The target was the ribonuclease VapC from Hyphomicrobiales, the toxin half of a bacterial toxin-antitoxin pair; the chain used may be a single domain of it. Its sequence was: MRALFDVNALIALFTPDHPRADQTHQWLQQHEESGWATFPLTENGFVRVTSQPSFPQFRPIRDAVSMLDNAIKAGHHAFWPDNISITDAGLFDHAKLHGHRQITDAYLLALAVRNGGRLVTFDKRMTIESVRDAKQDHLIILG

The binder was a nanobody of 113 residues, numbered sequentially along the chain rather than by an antibody scheme. The starting sequence was: DVQLQASGGGSVQAGGSLRLSCVASQNISKMAYIGWYRQVPGSQRERVALIATIVIDYAGSVEGRFTISRDNAKNSIYLQMNNLKPEDSAVYYCRALLDTPYWGQGTQVTVSS

Modelled complex:
């Protein structure tokens, strides 16, 4: 299954001094044949965070965009459209969303399930129960 | 267990070039990432260049002058160092990540004015 990295996991891949960089690279290398994915929120999130002057490995916007573009062109990449809604009760069991901090991760998991892929995250609190049709192998928690 | 052997260091005048090589005892295509680090006496090792599955990254002080590459058939990674400066003088180490990080022996680079 193709891997959608959330914004934090994607940043770890491009931030060599990140404490989870080694682990995230190890996982990607072991699953390289399955490929990876981005969609508008993860691409925009990566550029926005890494281009903040306070970010420890700050990069100008142009450089952050180039890094992401070069990785996309390295192959095994898919771009997924942002074409689902958090309001869709057919995709989400809203009663199972237990905190506002999990909304983005639940959305990403649903997007990955719809595209036949999986979400890769560092969030140990993330579960599958709020996303209909999600199975344990759709959610990879690193760390 | 992975053994890494770094070579290609030496003395060169400022503006010169050197090519470092690192040969691995295992297939480098299975390694999560491979990089070059350098250390000046009394300082911590600093990352110079990294090559991973989808990422190539350089320290800002060497960008545009150094190029990392790999040759999977030769189980080797390289650091082409152009327009060398006295500040580049250091012991250079290669590092590879498989199950754990492995380090090569250092190779000395000395750049004189």
């Amino acid at each position: 299954m193709r891997a959608l990295f959330d914004v934090n996991a994607l940043i770890a891949l491009f931030t060599p001094d990140h404490p989870r960089a080694d682990q995230t690279h190890q996982w990607l290398q072991q699953h390289e044949e399955s490929g990876w994915a981005t969609f508008p929120l993860t691409e925009n999130g990566f550029v926005r965070v890494t281009s903040q002057p306070s970010f420890p490995q700050f990069r100008p916007i142009r450089d952050a965009v180039s890094m992401l573009d070069n990785a996309i062109k390295a192959g095994h990449h898919a771009f997924w459209p942002d074409n689902i809604s958090i309001t869709d009760a057919g995709l989400f069991d809203h009663a199972k969303l237990h905190g506002h901090r999990q909304i983005t991760d639940a959305y990403l998991l649903a997007l990955a399930v719809r595209n036949g892929g999986r979400l890769v995250t560092f969030d140990k609190r993330m579960t599958i129960e709020s996303v209909r049709d999600a199975k344990q192998d759709h959610l990879i928690i690193l760390g | 267990d992975v053994q890494l052997q770094a070579s290609g260091g030496g003395s060169v005048q400022a503006g010169g070039s050197l090519r470092l090589s690192c040969v691995a005892s295992q297939n480098i295509s299975k390694m999560a990432y491979i990089g070059w680090y350098r250390q000046v006496p009394g300082s911590q090792r600093e990352r110079v260049a990294l090559i991973a599955t989808i990422v190539i990254d350089y320290a800002g002080s060497v960008e545009g002058r150094f190029t990392i590459s790999r040759d999977n058939a030769k189980n080797s990674i390289y650091l082409q160092m152009n327009n060398l400066k006295p500040e580049d003088s250091a012991v250079y180490y290669c590092r590879a990540l498989l199950d754990t990080p492995y380090w090569g022996q250092g190779t000395q680079v000395t750049v004189s004015s």

The site on VapC was mostly helical. Leu13, Phe14, Asp22, His25, Gln26, Leu28, Gln29, Glu32, Met67 and Ala71 lay in helices, Trp36 in a strand, and Pro16, Asp17, Gln57 and Arg59 in loops. It therefore offered a greasy patch around Leu28, Trp36 and Ala71, a polar helix face, and charges of both signs. In the starting model, Ile54 of the binder's second CDR sat on the greasy patch. Tyr33 in the first CDR and Arg95 in the third both met Asp22, the latter through a salt bridge, while the framework residue Arg47 paired with Asp17 and Asp57 with Arg59. Structures and binding effects alike were computed, and nothing here was measured in the laboratory.

The first candidate carried Ile54Val, in the second CDR. Predicted affinity fell, and the parent sequence stayed as it was. Ile54 had packed against the target's Leu28, Trp36 and Ala71, and Val54 still touched all three. The likeliest reason is size: valine is slightly smaller and would fill the greasy patch less completely.

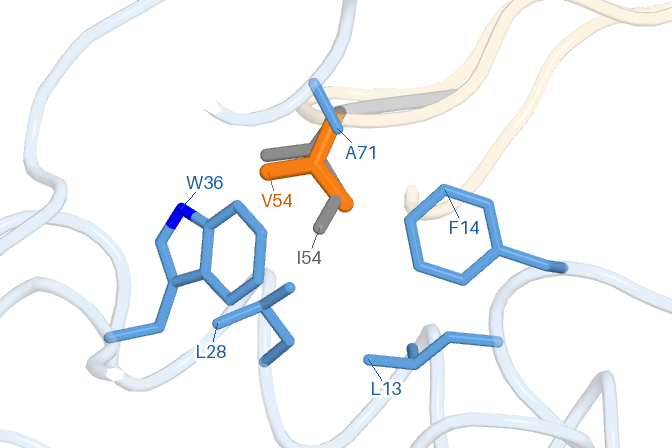
Close-up of Ile54Val, with the old side chain in gray, the new one in orange and the target's Leu13, Phe14, Leu28, Trp36 and Ala71 in blue. Dashes in these pictures mark polar contacts in a single prediction; only those that persist from model to model count as bonds in the text.

The next candidate carried Ala52Ile, also in the second CDR. This change was predicted to be strongly deleterious, so the parent sequence was kept. Ala52 had rested against the target's His25. With Ile52 the model gave no placement reliable enough to interpret, so there were no new contacts to compare. The added bulk may simply not have fitted where alanine did.

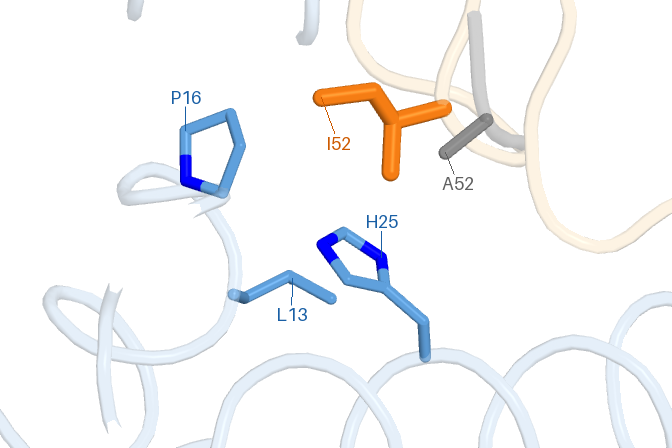
Close-up of Ala52Ile, with the target's Leu13, Pro16 and His25.

Lys30Asn followed, in the first CDR. It was expected to reduce affinity and was not carried forward. Lys30 had made only slight contact with the target's Gln29, and Asn30 made equally slight contact with Gln26. The larger differences came from a shift of the whole binder: Ala32 moved from Gln26 to Asp22, Tyr33 gave up its packing on Asp22 for Pro16 and a side-chain hydrogen bond to the backbone of Leu13, and Arg47 no longer packed on Pro16. The cause probably lay in this rearrangement, though the contacts do not settle it.

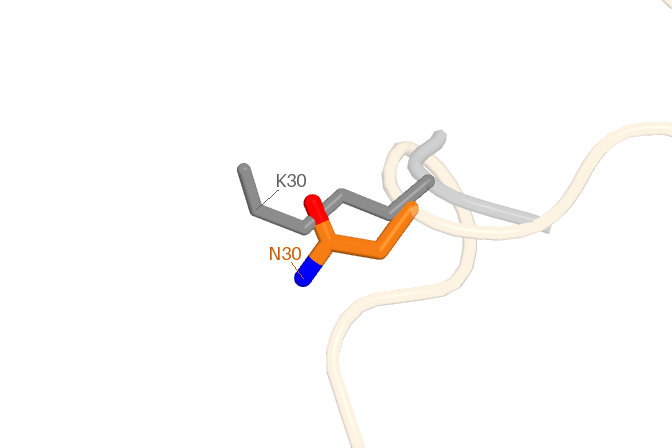
Close-up of Lys30Asn, with the old binder laid onto the new pose; no target residue is close enough to be drawn.

Lys30Thr was tried at the same position, again on the starting sequence. The predicted effect was negative, and the parent sequence did not change. Thr30 only grazed the target's Gln26 and Gln29. As with asparagine, Tyr33 turned towards Leu13 and Pro16, and both Ala32 and Arg47 lost packing. Thr53 gained a hydrogen bond to His25, which evidently did not compensate. Neither short polar side chain made a firm contact of its own here.

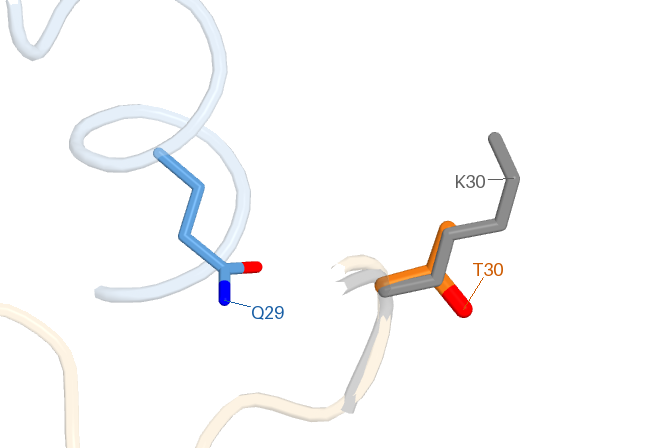
Close-up of Lys30Thr, with the old binder laid onto the new pose and the target's Gln29 drawn.

Another first-CDR change, Ala32Gln, came next. It was predicted to destabilize the complex, so alanine was retained. Ala32 had packed on the target's His25 and Gln26, whereas Gln32 made only light contact with Asp22, Gln26 and Gln29. Elsewhere, Thr53 gained contacts with His25 but lost Glu32, Ile54 lost Ala71, and the salt bridge between Arg47 and Asp17 disappeared. A longer polar side chain probably suited this close contact less well than a small one.

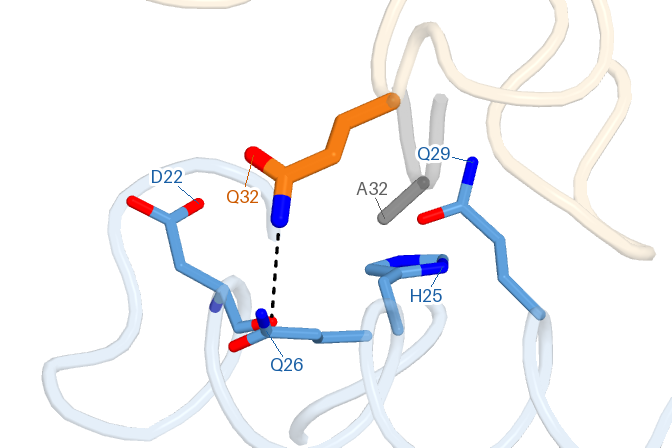
Close-up of Ala32Gln, with the target's Asp22, His25, Gln26 and Gln29.

The candidate with Asp57Gln, in the second CDR, was predicted to be neutral, and the parent sequence stayed in place. Asp57 had packed on the target's Pro16 and formed a salt bridge with Arg59. Gln57 kept the packing but replaced the salt bridge with a side-chain hydrogen bond to the backbone of Phe14. One polar interaction seems to have been exchanged for another of similar worth.

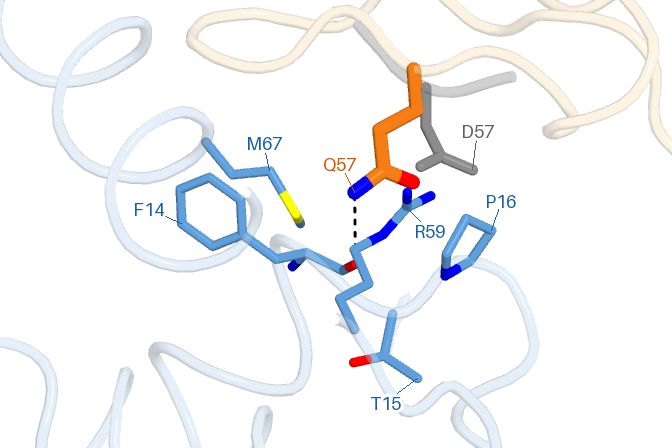
Close-up of Asp57Gln, with the target's Phe14, Thr15, Pro16, Arg59 and Met67.

Leu98Phe, in the third CDR, made no appreciable difference to predicted affinity and was not adopted. Residue 98 held the target's Gln26 through its own backbone, and that hydrogen bond was the same with either residue. Since the side chain made no listed contact with the target, a swap between two hydrophobic residues would be expected to matter little.

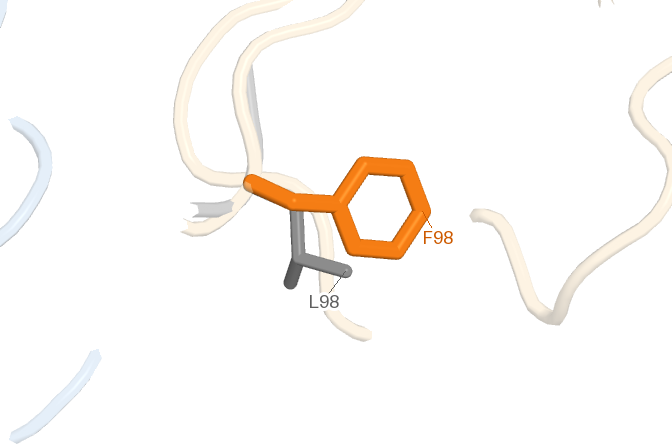
Close-up of Leu98Phe; no target residue is close enough to be drawn.

Tyr33Asn changed the first CDR. Predicted affinity rose, and Asn33 became part of the parent sequence. Tyr33 had formed a hydrogen bond with the target's Asp22 and packed on Asp22 and His25. Asn33 kept the hydrogen bond without the packing, while Ile54 gained contact with Phe14. A compact polar residue may suit this spot better than a bulky aromatic one.

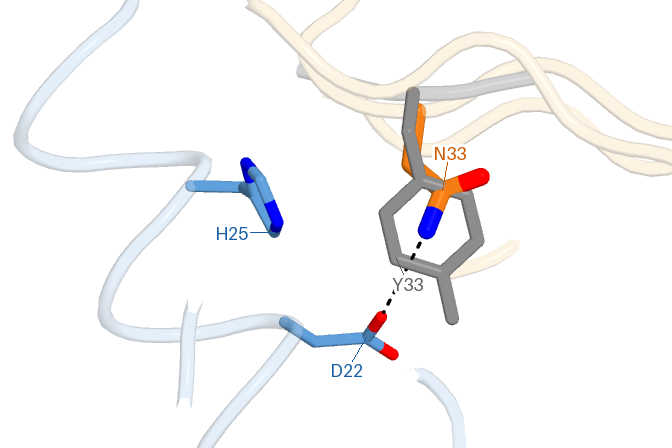
Close-up of Tyr33Asn, with the target's Asp22 and His25.

Lys30Leu was then built on the parent sequence containing Asn33. It was predicted to be beneficial, and Leu30 was carried forward too. Its own contact with the target's Gln29 was as slight as that of lysine. The differences lay nearby: Asn33 gained a hydrogen bond to His25, and Ile54 and Val55 both reached Leu13, while Ala32 lost its packing on Gln29. Loss of the positive charge cannot be the whole explanation, because asparagine and threonine removed it as well; the contacts leave the reason open.

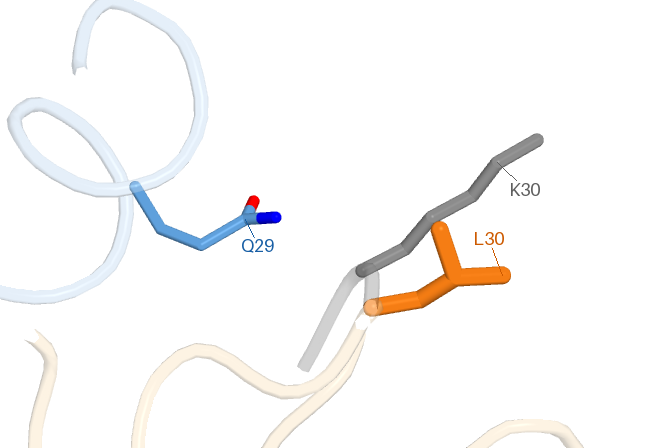
Close-up of Lys30Leu, with the target's Gln29.

In the third CDR, Leu97Met was expected to reduce affinity greatly, and the parent sequence was left unchanged. Leu97 had packed on the target's Asp22 and Gln26, and Met97 kept only Asp22. Asn33 lost its hydrogen bond to His25, Thr53 its packing on Glu32 and Ile54 its contact with Leu13. New contacts from Ala32 to Gln29, and from Ala52 and Thr53 to His25, did not make up for this. Methionine is more flexible than leucine and may have held the spot less firmly, although so large a drop is not fully explained by the contacts.

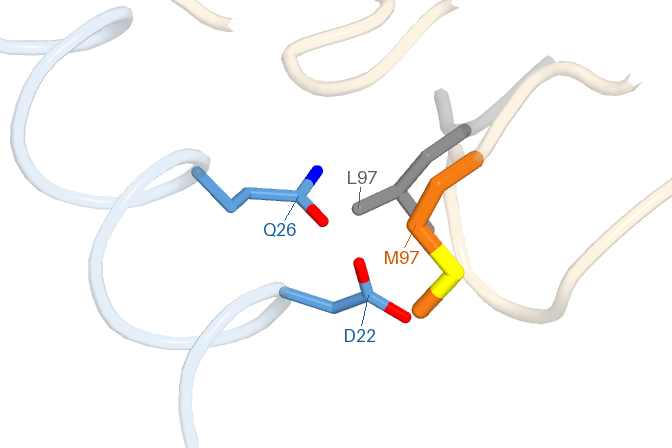
Close-up of Leu97Met, with the target's Asp22 and Gln26.

Ser29Asn, in the first CDR, was predicted to leave affinity about the same, so serine stayed. Ser29 lightly touched the target's Gln29 in the current parent, and Asn29 made a hydrogen bond to it through its backbone. Because the backbone made that bond, the new side chain probably contributed little itself.

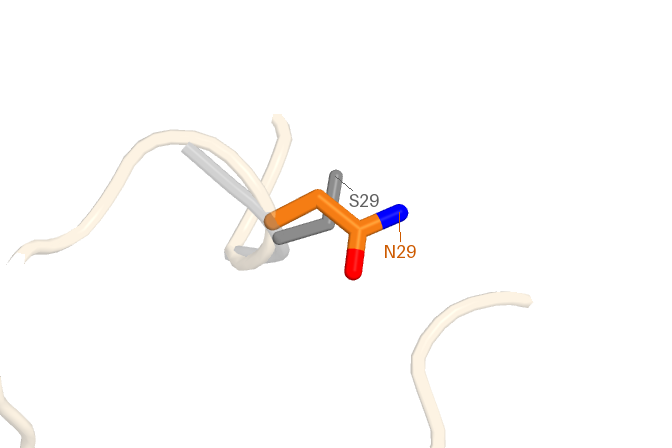
Close-up of Ser29Asn; no target residue is close enough to be drawn.

Asn33Asp returned to position 33. The predicted effect was negative, and Asn33 was kept. Asn33 had hydrogen bonds to both Asp22 and His25 of the target. Asp33 kept the one to His25 but placed a second negative charge close to Asp22, and repulsion between the two is the likely reason. Ile54 also lost Leu13 and Asp57 lost Met67, while Thr53 gained packing on Gln29.

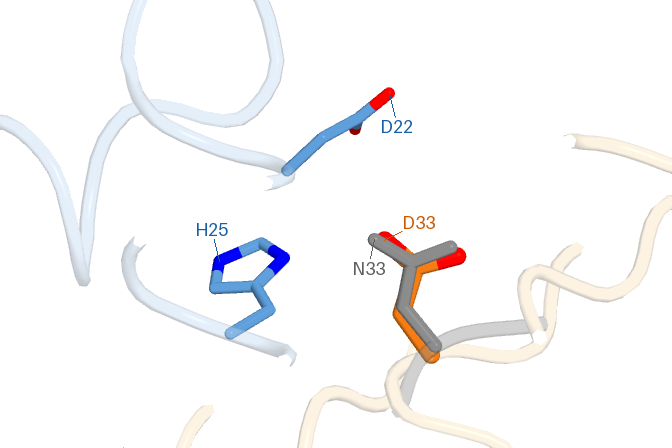
Close-up of Asn33Asp, with the target's Asp22 and His25.

Thr53Arg, in the second CDR, was predicted to be neutral and was not adopted. Thr53 had packed on the target's Leu28 and Glu32. Arg53 kept both, added Gln29 and formed a salt bridge with Glu32. The extra contacts looked favorable, but holding a long, flexible side chain in place may have cost about as much as they gave.

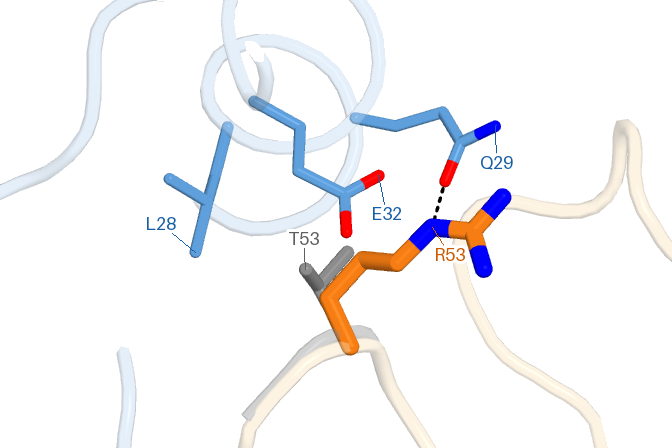
Close-up of Thr53Arg, with the target's Leu28, Gln29 and Glu32.

Leu98His, in the third CDR, was predicted to destabilize the complex severely, and the parent sequence was retained. The backbone hydrogen bond to the target's Gln26 survived. Around it, Asn33 lost His25, Ile54 lost Leu13, and Thr53 exchanged Glu32 for His25 and Gln29. Histidine is more polar than leucine or phenylalanine, which may matter for the loop itself, but the contacts do not account for the size of the effect.

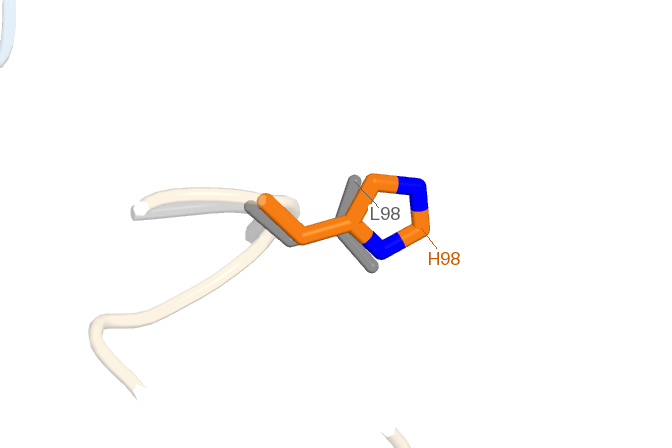
Close-up of Leu98His; no target residue is close enough to be drawn.

Asn33Tyr put the original tyrosine back, now alongside Leu30. Predicted affinity fell sharply, and Asn33 remained. Tyr33 packed on the target's Pro16 and His25 and its side chain bonded to the backbone of Leu13, but the hydrogen bonds to Asp22 and His25 were gone, as was the contact between Ile54 and Leu13. The bulky ring again appears to suit this polar spot less well than asparagine.

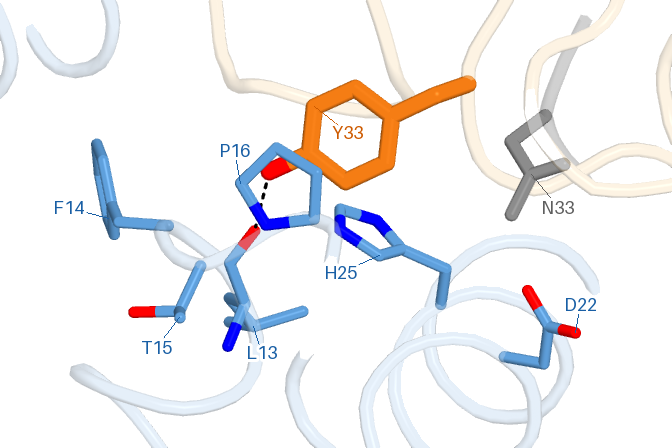
Close-up of Asn33Tyr, with the target's Leu13, Phe14, Thr15, Pro16, Asp22 and His25.

Asp57Trp, in the second CDR, was expected to enhance affinity, and Trp57 joined the parent sequence. Asp57 had packed on the target's Pro16 and Met67 and paired with Arg59. Trp57 packed on Pro16 and the target's Gln57, giving up the salt bridge. Glu63, in the framework, formed one with Arg59 instead, Tyr58 added a backbone hydrogen bond to Arg59, and the side chain of Arg47 bonded to the backbone of Pro16. Ile54 lost Leu13. A broad aromatic surface probably suited Pro16, with the charge of Arg59 still answered from elsewhere.

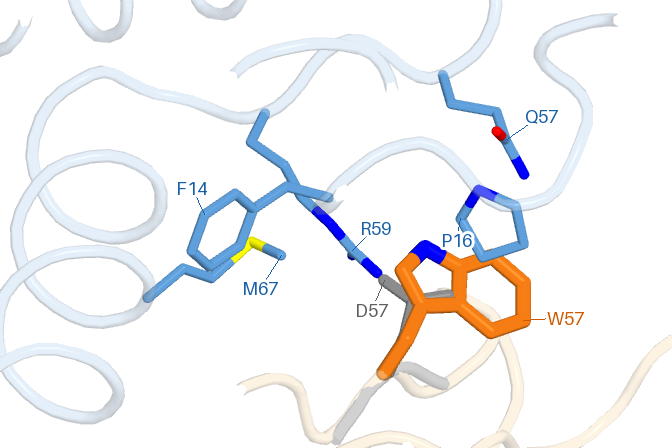
Close-up of Asp57Trp, with the target's Phe14, Pro16, Gln57, Arg59 and Met67.

That last parent sequence was the best overall. It combined Tyr33Asn, Lys30Leu and Asp57Trp, and was predicted to bind far more strongly than the starting design: DVQLQASGGGSVQAGGSLRLSCVASQNISLMANIGWYRQVPGSQRERVALIATIVIWYAGSVEGRFTISRDNAKNSIYLQMNNLKPEDSAVYYCRALLDTPYWGQGTQVTVSS

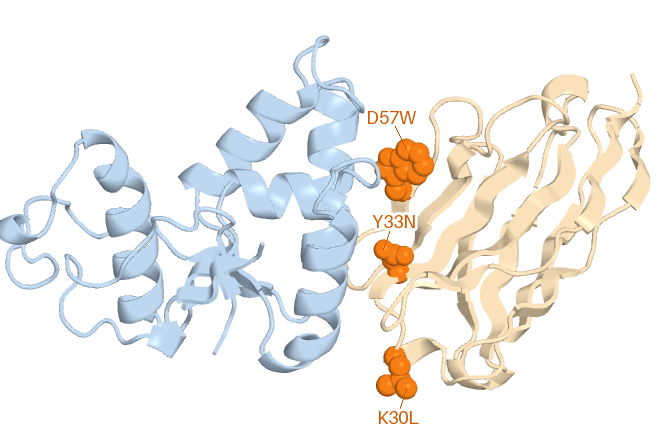
The whole final complex, with the target in pale blue, the binder in pale orange and the side chains that differ from the start shown as orange spheres.

For this site, the predictions favored a close-fitting hydrophobic core with polar contacts around it. Position 54 called for isoleucine over the helix and strand formed by Leu28, Trp36 and Ala71, where even valine was predicted to be weaker. Positions 32 and 52 favored alanine near His25; the larger residues tried there, glutamine and isoleucine, were predicted to be worse. Leucine was favored at 97 over methionine. Position 98 accepted leucine or phenylalanine but not histidine, even though it held Gln26 through its backbone.

Next to Asp22 and His25, position 33 favored a small, neutral hydrogen-bonding side chain: asparagine was predicted to outperform both tyrosine and aspartate. Position 57 favored tryptophan against Pro16, provided that Arg59 kept an acidic partner such as Glu63. Leucine was preferred to lysine at position 30, for reasons that remain unclear, while asparagine and threonine, tested only beside Tyr33, were predicted to be worse than lysine. Positions 29 and 53 tolerated the single change tried at each. Arg95 and Arg47 kept their salt bridges with Asp22 and Asp17 in the final model; neither was varied, so their importance is only inferred. The main things to avoid were added bulk at tight contacts, negative charge beside Asp22, and the assumption that an extra modelled contact must bring stronger predicted binding.